Designing a minibinder against a RelE/ParE family toxin, one edit at a time

The target is a type II toxin-antitoxin system RelE/ParE family toxin from Clavibacter michiganensis, and the binder is an 86-residue minibinder.

Target sequence: MTEPDETAPIKLEKWQDATNARGDAYVAQEGRKARMTNAATEKLTRAMSRQEKGSATPGEASSVRGIVDELRVRVDDRWYRLLFKRKGDKWVTLRLIVKKTNKLDNSDVELAKKRLAEHTWS

Starting binder, the first template: MEYVEMTNEEYEEFEKKMKELVEEAAKKGPKSAKEYTPEEKELMKKYLSYAAVFYEDEREKNKDDKEYLDALDAFFNAFVEIAKSN

Here is the predicted structure of the unmutated complex.
Amino acid sequence: MTEPDETAPIKLEKWQDATNARGDAYVAQEGRKARMTNAATEKLTRAMSRQEKGSATPGEASSVRGIVDELRVRVDDRWYRLLFKRKGDKWVTLRLIVKKTNKLDNSDVELAKKRLAEHTWS
Amino acid sequence: MEYVEMTNEEYEEFEKKMKELVEEAAKKGPKSAKEYTPEEKELMKKYLSYAAVFYEDEREKNKDDKEYLDALDAFFNAFVEIAKSN
């Protein structure tokens, strides 16, 4: 039985993006540079939706040394890793990393931390 | 739960093992906590995040196969219960 293709794009009601000075979302830029596929985008968006709805799969989010949190999905032997943080009932995207390896560099964490510190919550 | 690192090669081996365990759980039900050593339980706690990746991948790939999804859910729920036990 075919799922409706018009399964409306998943709306993320409580997520914000960290942005550069022009207002461009960092993770959108990083996804475009990595040529993130529609399949990877859908899988990551579903994970983000589960976070905001309180229905996250156990283990799905990991803490990175208490500084930021991470969601990760695997599509076509690539790891898509979203660094994010929650404040109250809002979430902010901070850094998207696309690598064939499953290793998180200190520089990725420091960049996410910097973007978090600069983010204005709305 | 704390970030844990796994190479692609390690994940591929983990994935194979998880698939074997799902198949076994479909036949015999998931193993009970008593069937795991303390060391094995610690590994389950350590790798719960990768089990979650495996679980979500398998649910998406097999969304039309209810029998497999029932076994997968039973396996994963048992995994989670054991990984979170003291």

Every structure here is modelled, and the effect of each sequence change is inferred from how a structure prediction model scores the interface, so nothing below has been measured in a lab.

The first candidate carries E60Q, on the binder's helix 3. Predicted binding is essentially unchanged, and the template stays as it is. In the template, the binder's E60 forms a salt bridge with the target's K43. The glutamine has no charge to offer that lysine and instead hydrogen-bonds to the target's R46. One polar contact with a basic residue replaces another, which may be why the prediction hardly moves.

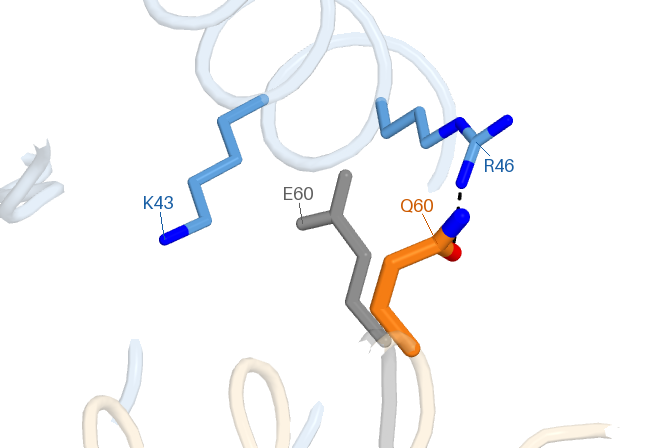
Close-up of E60Q, with the old side chain in gray, the new one in orange and the target's K43 and R46 in blue. These views use one predicted model apiece and draw its polar contacts as dashes; the text counts only contacts that most of the models share.

Next comes a pair, D57V + V80I, on helices 3 and 4 of the binder. The modelled interaction gets much weaker, and the template is kept. D57 starts out in a salt bridge with the target's K43, while valine makes only slight contact with K43 and R74. At position 80, isoleucine rests on the target's P58 just as valine did. Elsewhere, the binder's E12 loses its salt bridge with R74 and Y55 loses its contact with T57. The missing charge at position 57 is a plausible cause, but the two edits arrive together and can't be separated here.

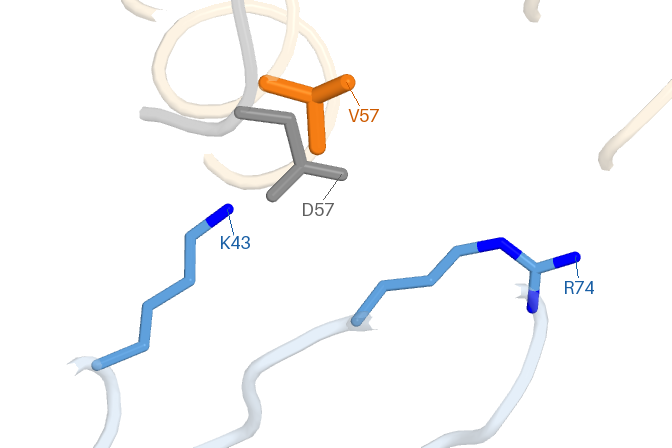
Close-up of D57V beside the target's K43 and R74.

A52Y swaps a small helix 3 residue of the binder for a large aromatic one. It is predicted to weaken binding severely, so the template stands. A52 sits against the target's G59, where there is little side chain on either partner. With tyrosine in its place, the model no longer settles on a reliable arrangement of the two proteins, so there are no new contacts to interpret. The likeliest reading is that the added bulk does not fit.

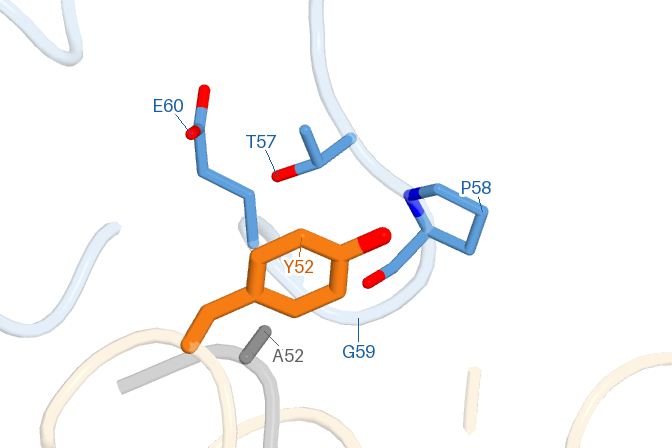
Close-up of A52Y near the target's T57, P58, G59 and E60.

D57W returns to the binder position that faces the target's K43, this time as a single edit. It is predicted to impair binding greatly, and the template is unchanged. Tryptophan gives up the salt bridge with K43 and only grazes K43, R74 and D76. The binder's E5 picks up a salt bridge with R81, but E56 no longer rests against R50. A large, mostly nonpolar side chain is probably a poor partner for a lysine that was paired with an acid.

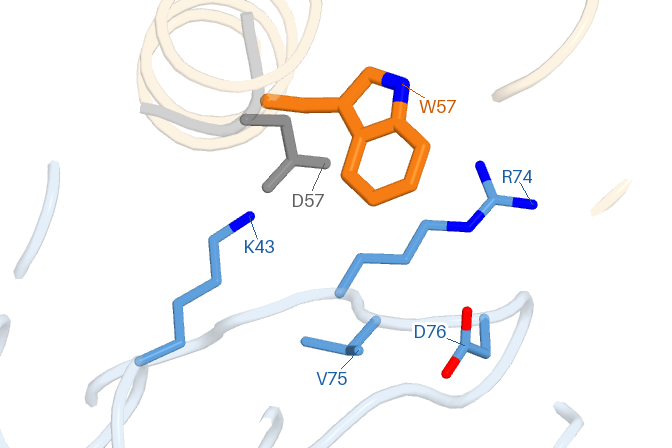
Close-up of D57W, with the target's K43, R74, V75 and D76 drawn.

K63Q lies in a binder loop. Predicted binding stays about level, and the template is retained. Neither lysine nor glutamine holds a steady contact with the target in these models, so losing the charge here has little to act on.

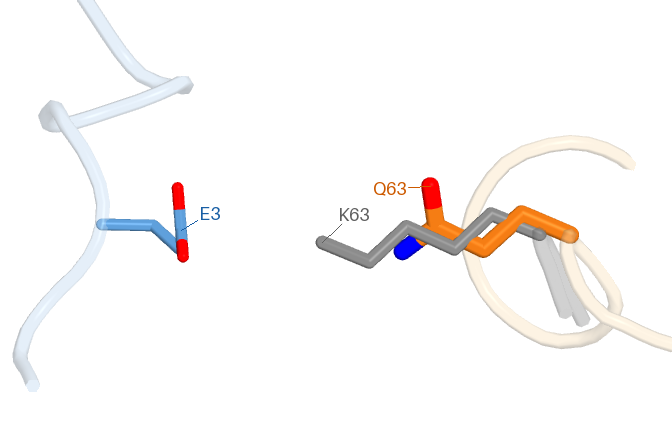
Close-up of K63Q, with the target's E3 drawn.

The next candidate combines Y3N + F76Y, one edit in the binder's N-terminal loop and one on helix 4. Predicted binding is stronger, and this pair becomes the new template. The result is surprising at position 3. Y3 packs on the target's E70, R72, R81 and L104, and its side chain hydrogen-bonds to R81 and to the backbone of N102 and L104. N3 keeps only a light touch on V64. At position 76, tyrosine still packs on T57, as phenylalanine did, and adds a hydrogen bond to the backbone of P58. Meanwhile the binder's E5 gains a salt bridge with R81. These gains may outweigh what Y3 gave up, but the pair doesn't show which edit deserves the credit.

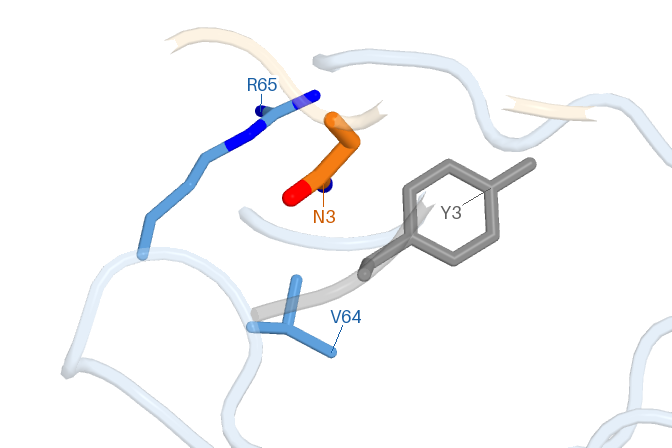
Close-up of Y3N, with the old binder laid onto the new pose and the target's V64 and R65 drawn.

E5M changes the binder's loop residue that now pairs with R81. Predicted binding is weaker, so the template carrying N3 and Y76 continues. E5 holds a salt bridge with the target's R81, packs on K103, and hydrogen-bonds to the backbone of K103 and L104. Methionine packs on W79, R81 and N102, and the binder's backbone at this position bonds to N102. That is a fair amount of contact, yet none of it replaces the charge pairing with R81, the probable weak point.

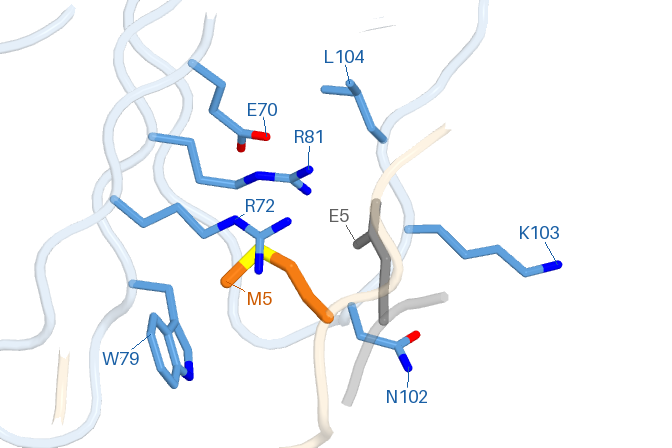
Close-up of E5M among the target's E70, R72, W79, R81, N102, K103 and L104.

V80W enlarges the helix 4 residue that sits on the target's P58. It is predicted to diminish binding sharply, and the template stays. Tryptophan still packs on P58 and reaches G59 as well, so the edited residue itself gains contact. The cost shows up nearby, where the binder's L48 and A52 both lose their packing on G59. The extra size probably disturbs its neighbors more than it helps.

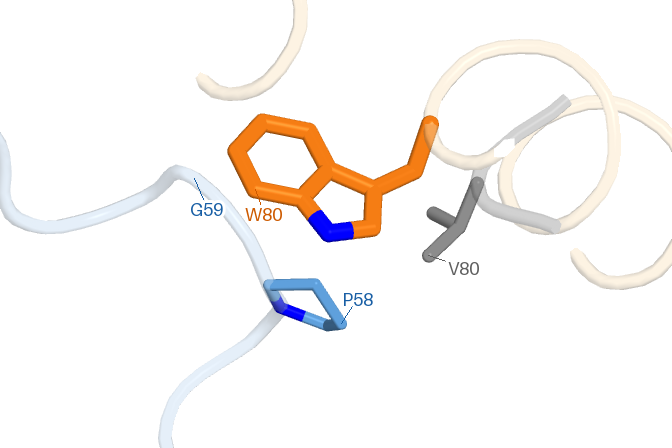
Close-up of V80W against the target's P58 and G59.

L48I + E56K places two edits on helix 3 of the binder. The modelled interaction gets far weaker, and the template is unchanged. I48 packs on the target's G59 just as L48 did. At position 56, glutamate forms a salt bridge with R50 and a hydrogen bond to T57. Lysine puts a positive charge beside R50 instead, though it does find a new salt bridge with the target's E60. The repulsion at R50 is the more likely culprit, without L48I being cleared.

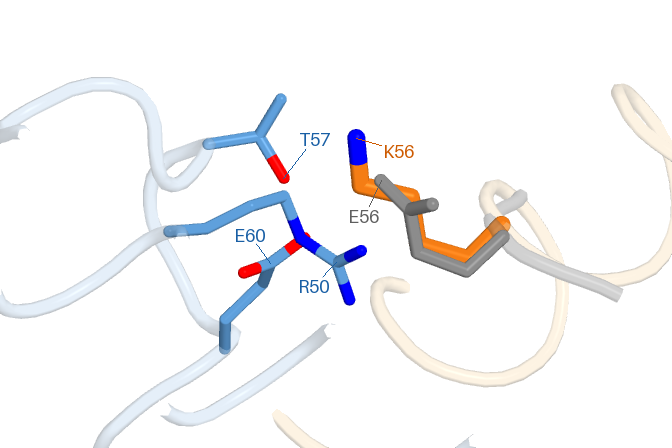
Close-up of E56K beside the target's R50, T57 and E60.

E5Y + Y11L edits the binder's loop and its helix 1. Predicted binding is far weaker, and the template holds. Y5 packs on the target's N102, K103 and L104 but has no charge for R81. L11 keeps its contact with W79 and loses the one with R74. The binder's N8 also loses its hydrogen bonds to W79 and to the backbone of D77 and K100. Both edits remove something the template was using, and their shares can't be divided.

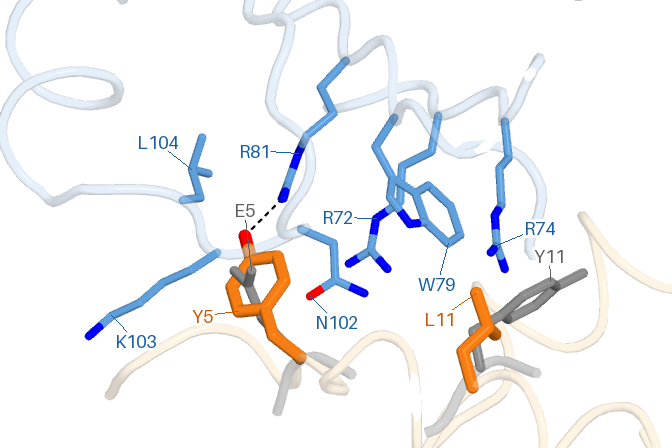
Close-up of E5Y and Y11L, with the target's R72, R74, W79, R81, N102, K103 and L104 drawn.

M6V + L48K pairs a loop edit with one on helix 3. It is predicted to weaken binding greatly, so the template remains. V6 touches the target's N102 as faintly as M6 did. K48, however, has no steady contact, where L48 packed on G59, and the binder's A52 loses its own packing there. A charged side chain is probably ill suited to that nonpolar contact, though the edits were made together.

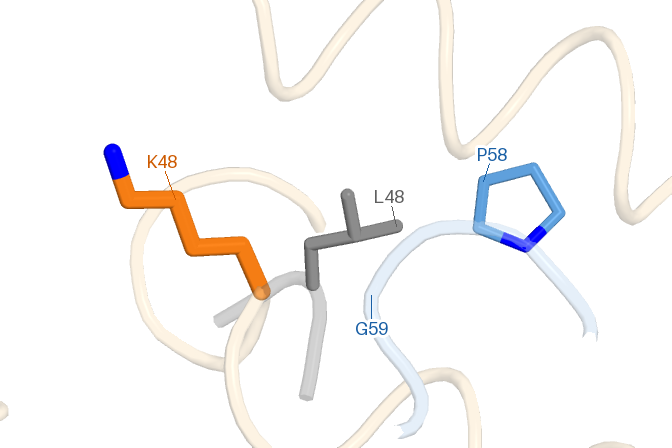
Close-up of L48K near the target's P58 and G59.

F79V sits on helix 4 of the binder. It is predicted to strengthen binding, and V79 joins N3 and Y76 in the new template. Neither phenylalanine nor valine makes steady contact with the target. The changes elsewhere are small: N3 now packs on V64, and N8 loses a hydrogen bond to the backbone of D77. The contacts don't explain this improvement.

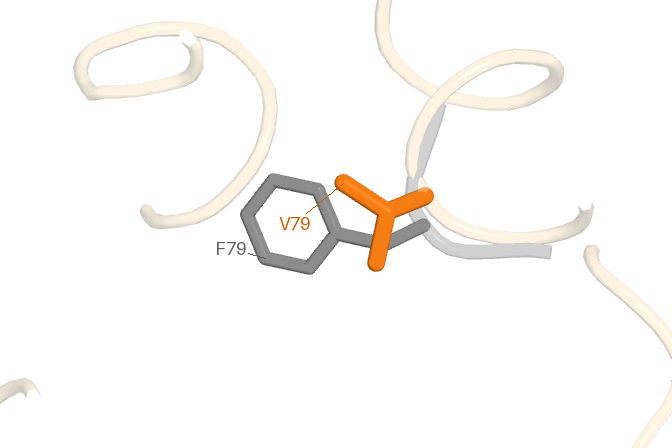
Close-up of F79V, where no target residue is close enough to be drawn.

Y76L returns to helix 4 of the binder. Predicted binding is weaker, and Y76 stays in the template. Leucine still packs on the target's T57, but the hydrogen bond from the tyrosine side chain to the backbone of P58 is gone. Losing that polar contact, the aromatic ring, or both may account for the drop.

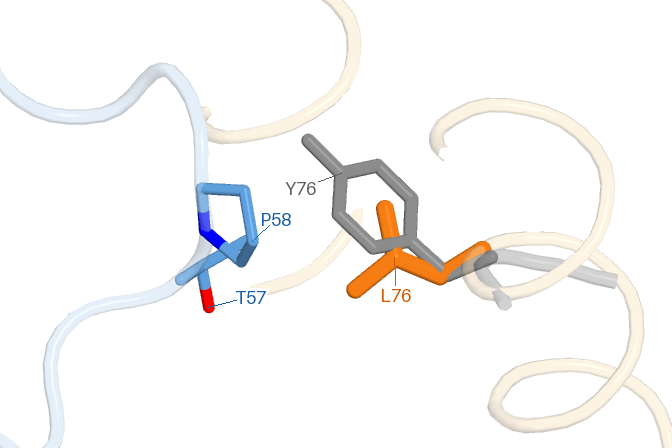
Close-up of Y76L beside the target's T57 and P58.

N8H is an edit on the binder's helix 1. Predicted binding is about the same, and the template is kept. N8 hydrogen-bonds to the target's W79. Histidine packs on W79, K100, T101 and N102 and hydrogen-bonds to the backbone of K100, while the binder's E12 loses its salt bridge with R74. The local gains and the loss nearby may roughly cancel.

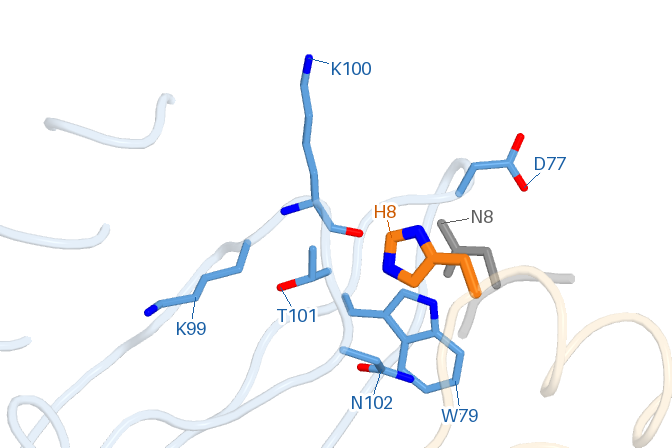
Close-up of N8H among the target's D77, W79, K99, K100, T101 and N102.

T7N changes the neighboring loop residue of the binder. It is predicted to impair binding, and the template stays put. T7 only brushes the target's N102, and N7 only brushes T101. Contacts this slight leave the loss unexplained.

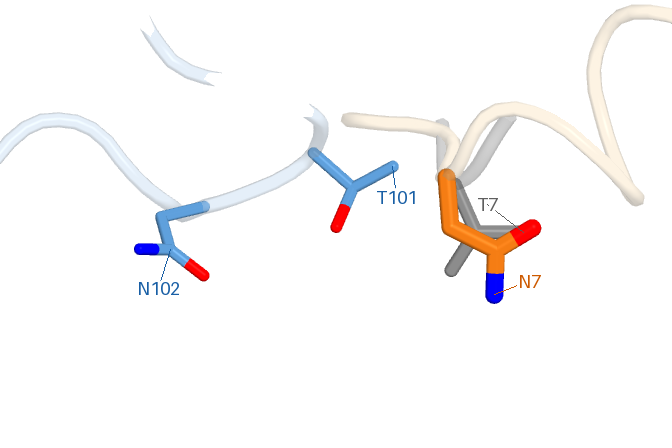
Close-up of T7N near the target's T101 and N102.

E5S + K63Q revisits two binder loop positions. The modelled interaction gets much weaker, and the template is retained. S5 is too short and uncharged to replace the salt bridge with the target's R81, and it barely reaches R81 or K103. K63, which in this template forms a salt bridge with the target's E6, becomes a glutamine with no steady contact. The backbone hydrogen bonds from the binder's M1 and N3 to S63 disappear too. K63Q made little difference alone on the starting design, but K63 had no salt bridge there, so the blame can't be assigned outright.

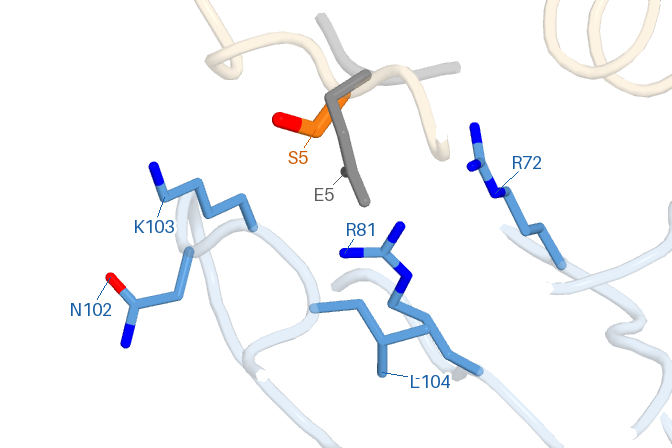
Close-up of E5S, with the target's R72, R81, N102, K103 and L104 drawn.

D57N is a third change at the helix 3 position facing the target's K43. Predicted binding is stronger, and N57 enters the template. The salt bridge with K43 becomes a hydrogen bond, and the asparagine side chain adds another to the backbone of R74. The binder's E12 loses its salt bridge with R74, yet the prediction still improves. Asparagine is close in size to aspartate and stays polar, unlike valine or tryptophan, which may be why this position accepts it.

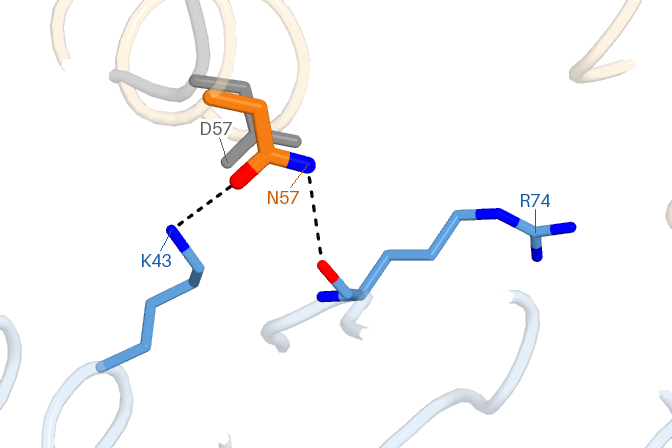
Close-up of D57N with the target's K43 and R74.

V53Q + V80I edits helices 3 and 4 of the binder. It is predicted to diminish binding severely, and the template is unchanged. V53 packs on the target's R72 and W79, while Q53 packs on V73 and W79. I80 stays on P58, as V80 did. A polar side chain may suit the surface of W79 less well than valine, but V80I is present too and can't be ruled out.

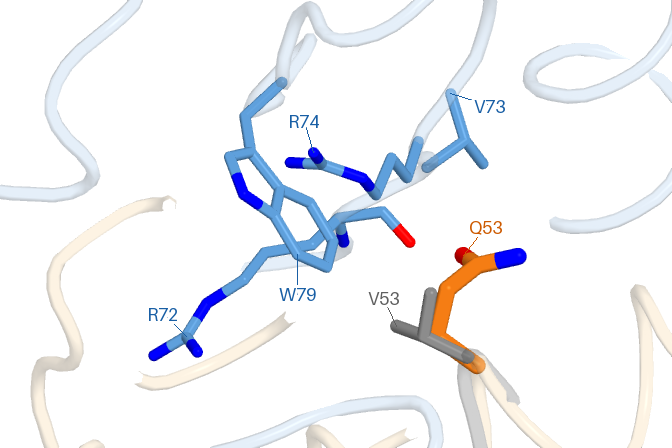
Close-up of V53Q beside the target's R72, V73, R74 and W79.

K84L lies near the end of the binder's helix 4. Predicted binding barely shifts, and the template stays as it is. Neither side chain has steady contact with the target, which fits the flat result.

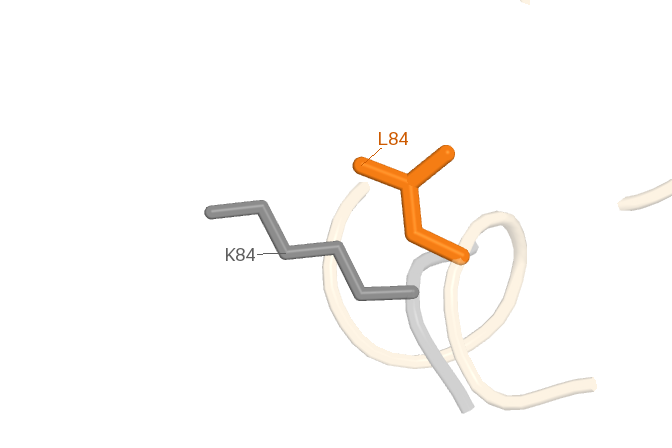
Close-up of K84L, where no target residue is close enough to be drawn.

The best design is therefore the template carrying Y3N, F76Y, F79V and D57N, and its predicted binding is far stronger than that of the starting binder.

Final binder: MENVEMTNEEYEEFEKKMKELVEEAAKKGPKSAKEYTPEEKELMKKYLSYAAVFYENEREKNKDDKEYLDALDAFYNAVVEIAKSN

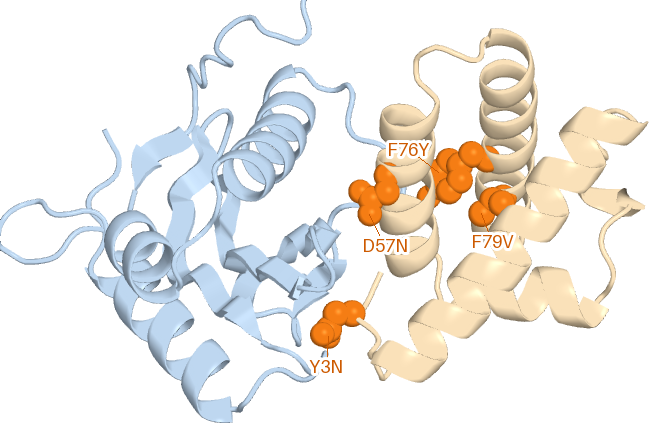
The whole final complex, with the target in pale blue, the binder in pale orange and the side chains that differ from the start shown as orange spheres.

What does this target want from a binder? Around its basic residues, the predictions favor acidic or polar partners. Binder position 5 does best as glutamate, facing R81: methionine alone weakens the prediction, and tyrosine and serine fare worse still, though each came with a second edit. Position 56 also appears to want glutamate, opposite R50, with the caution that lysine was tried only alongside L48I. Position 57 wants a compact polar residue near K43 and R74. Asparagine is favored over aspartate, and tryptophan does badly, as does valine in its pair. Position 60 tolerates either glutamate or glutamine.

Around T57, P58 and G59, fit matters most. The predictions favor keeping alanine at 52 and valine at 80, since a large aromatic at either is strongly disfavored. They favor tyrosine over leucine at 76, where it can pack on T57 and hydrogen-bond to the backbone of P58. Leucine at 48 and valine at 53 look worth keeping as nonpolar contacts, but the evidence comes from paired edits. The same doubt applies to Y11, which packs on R74 and W79.

Two lessons are less tidy. Asparagine at 3 belongs to a successful pair despite making fewer contacts than tyrosine, so counting contacts alone can mislead. Valine at 79 helps without touching the target, for reasons the models don't reveal. Overall, the predictions advise against removing the acid that faces R81, placing positive charge beside R50, or forcing bulk against P58 and G59.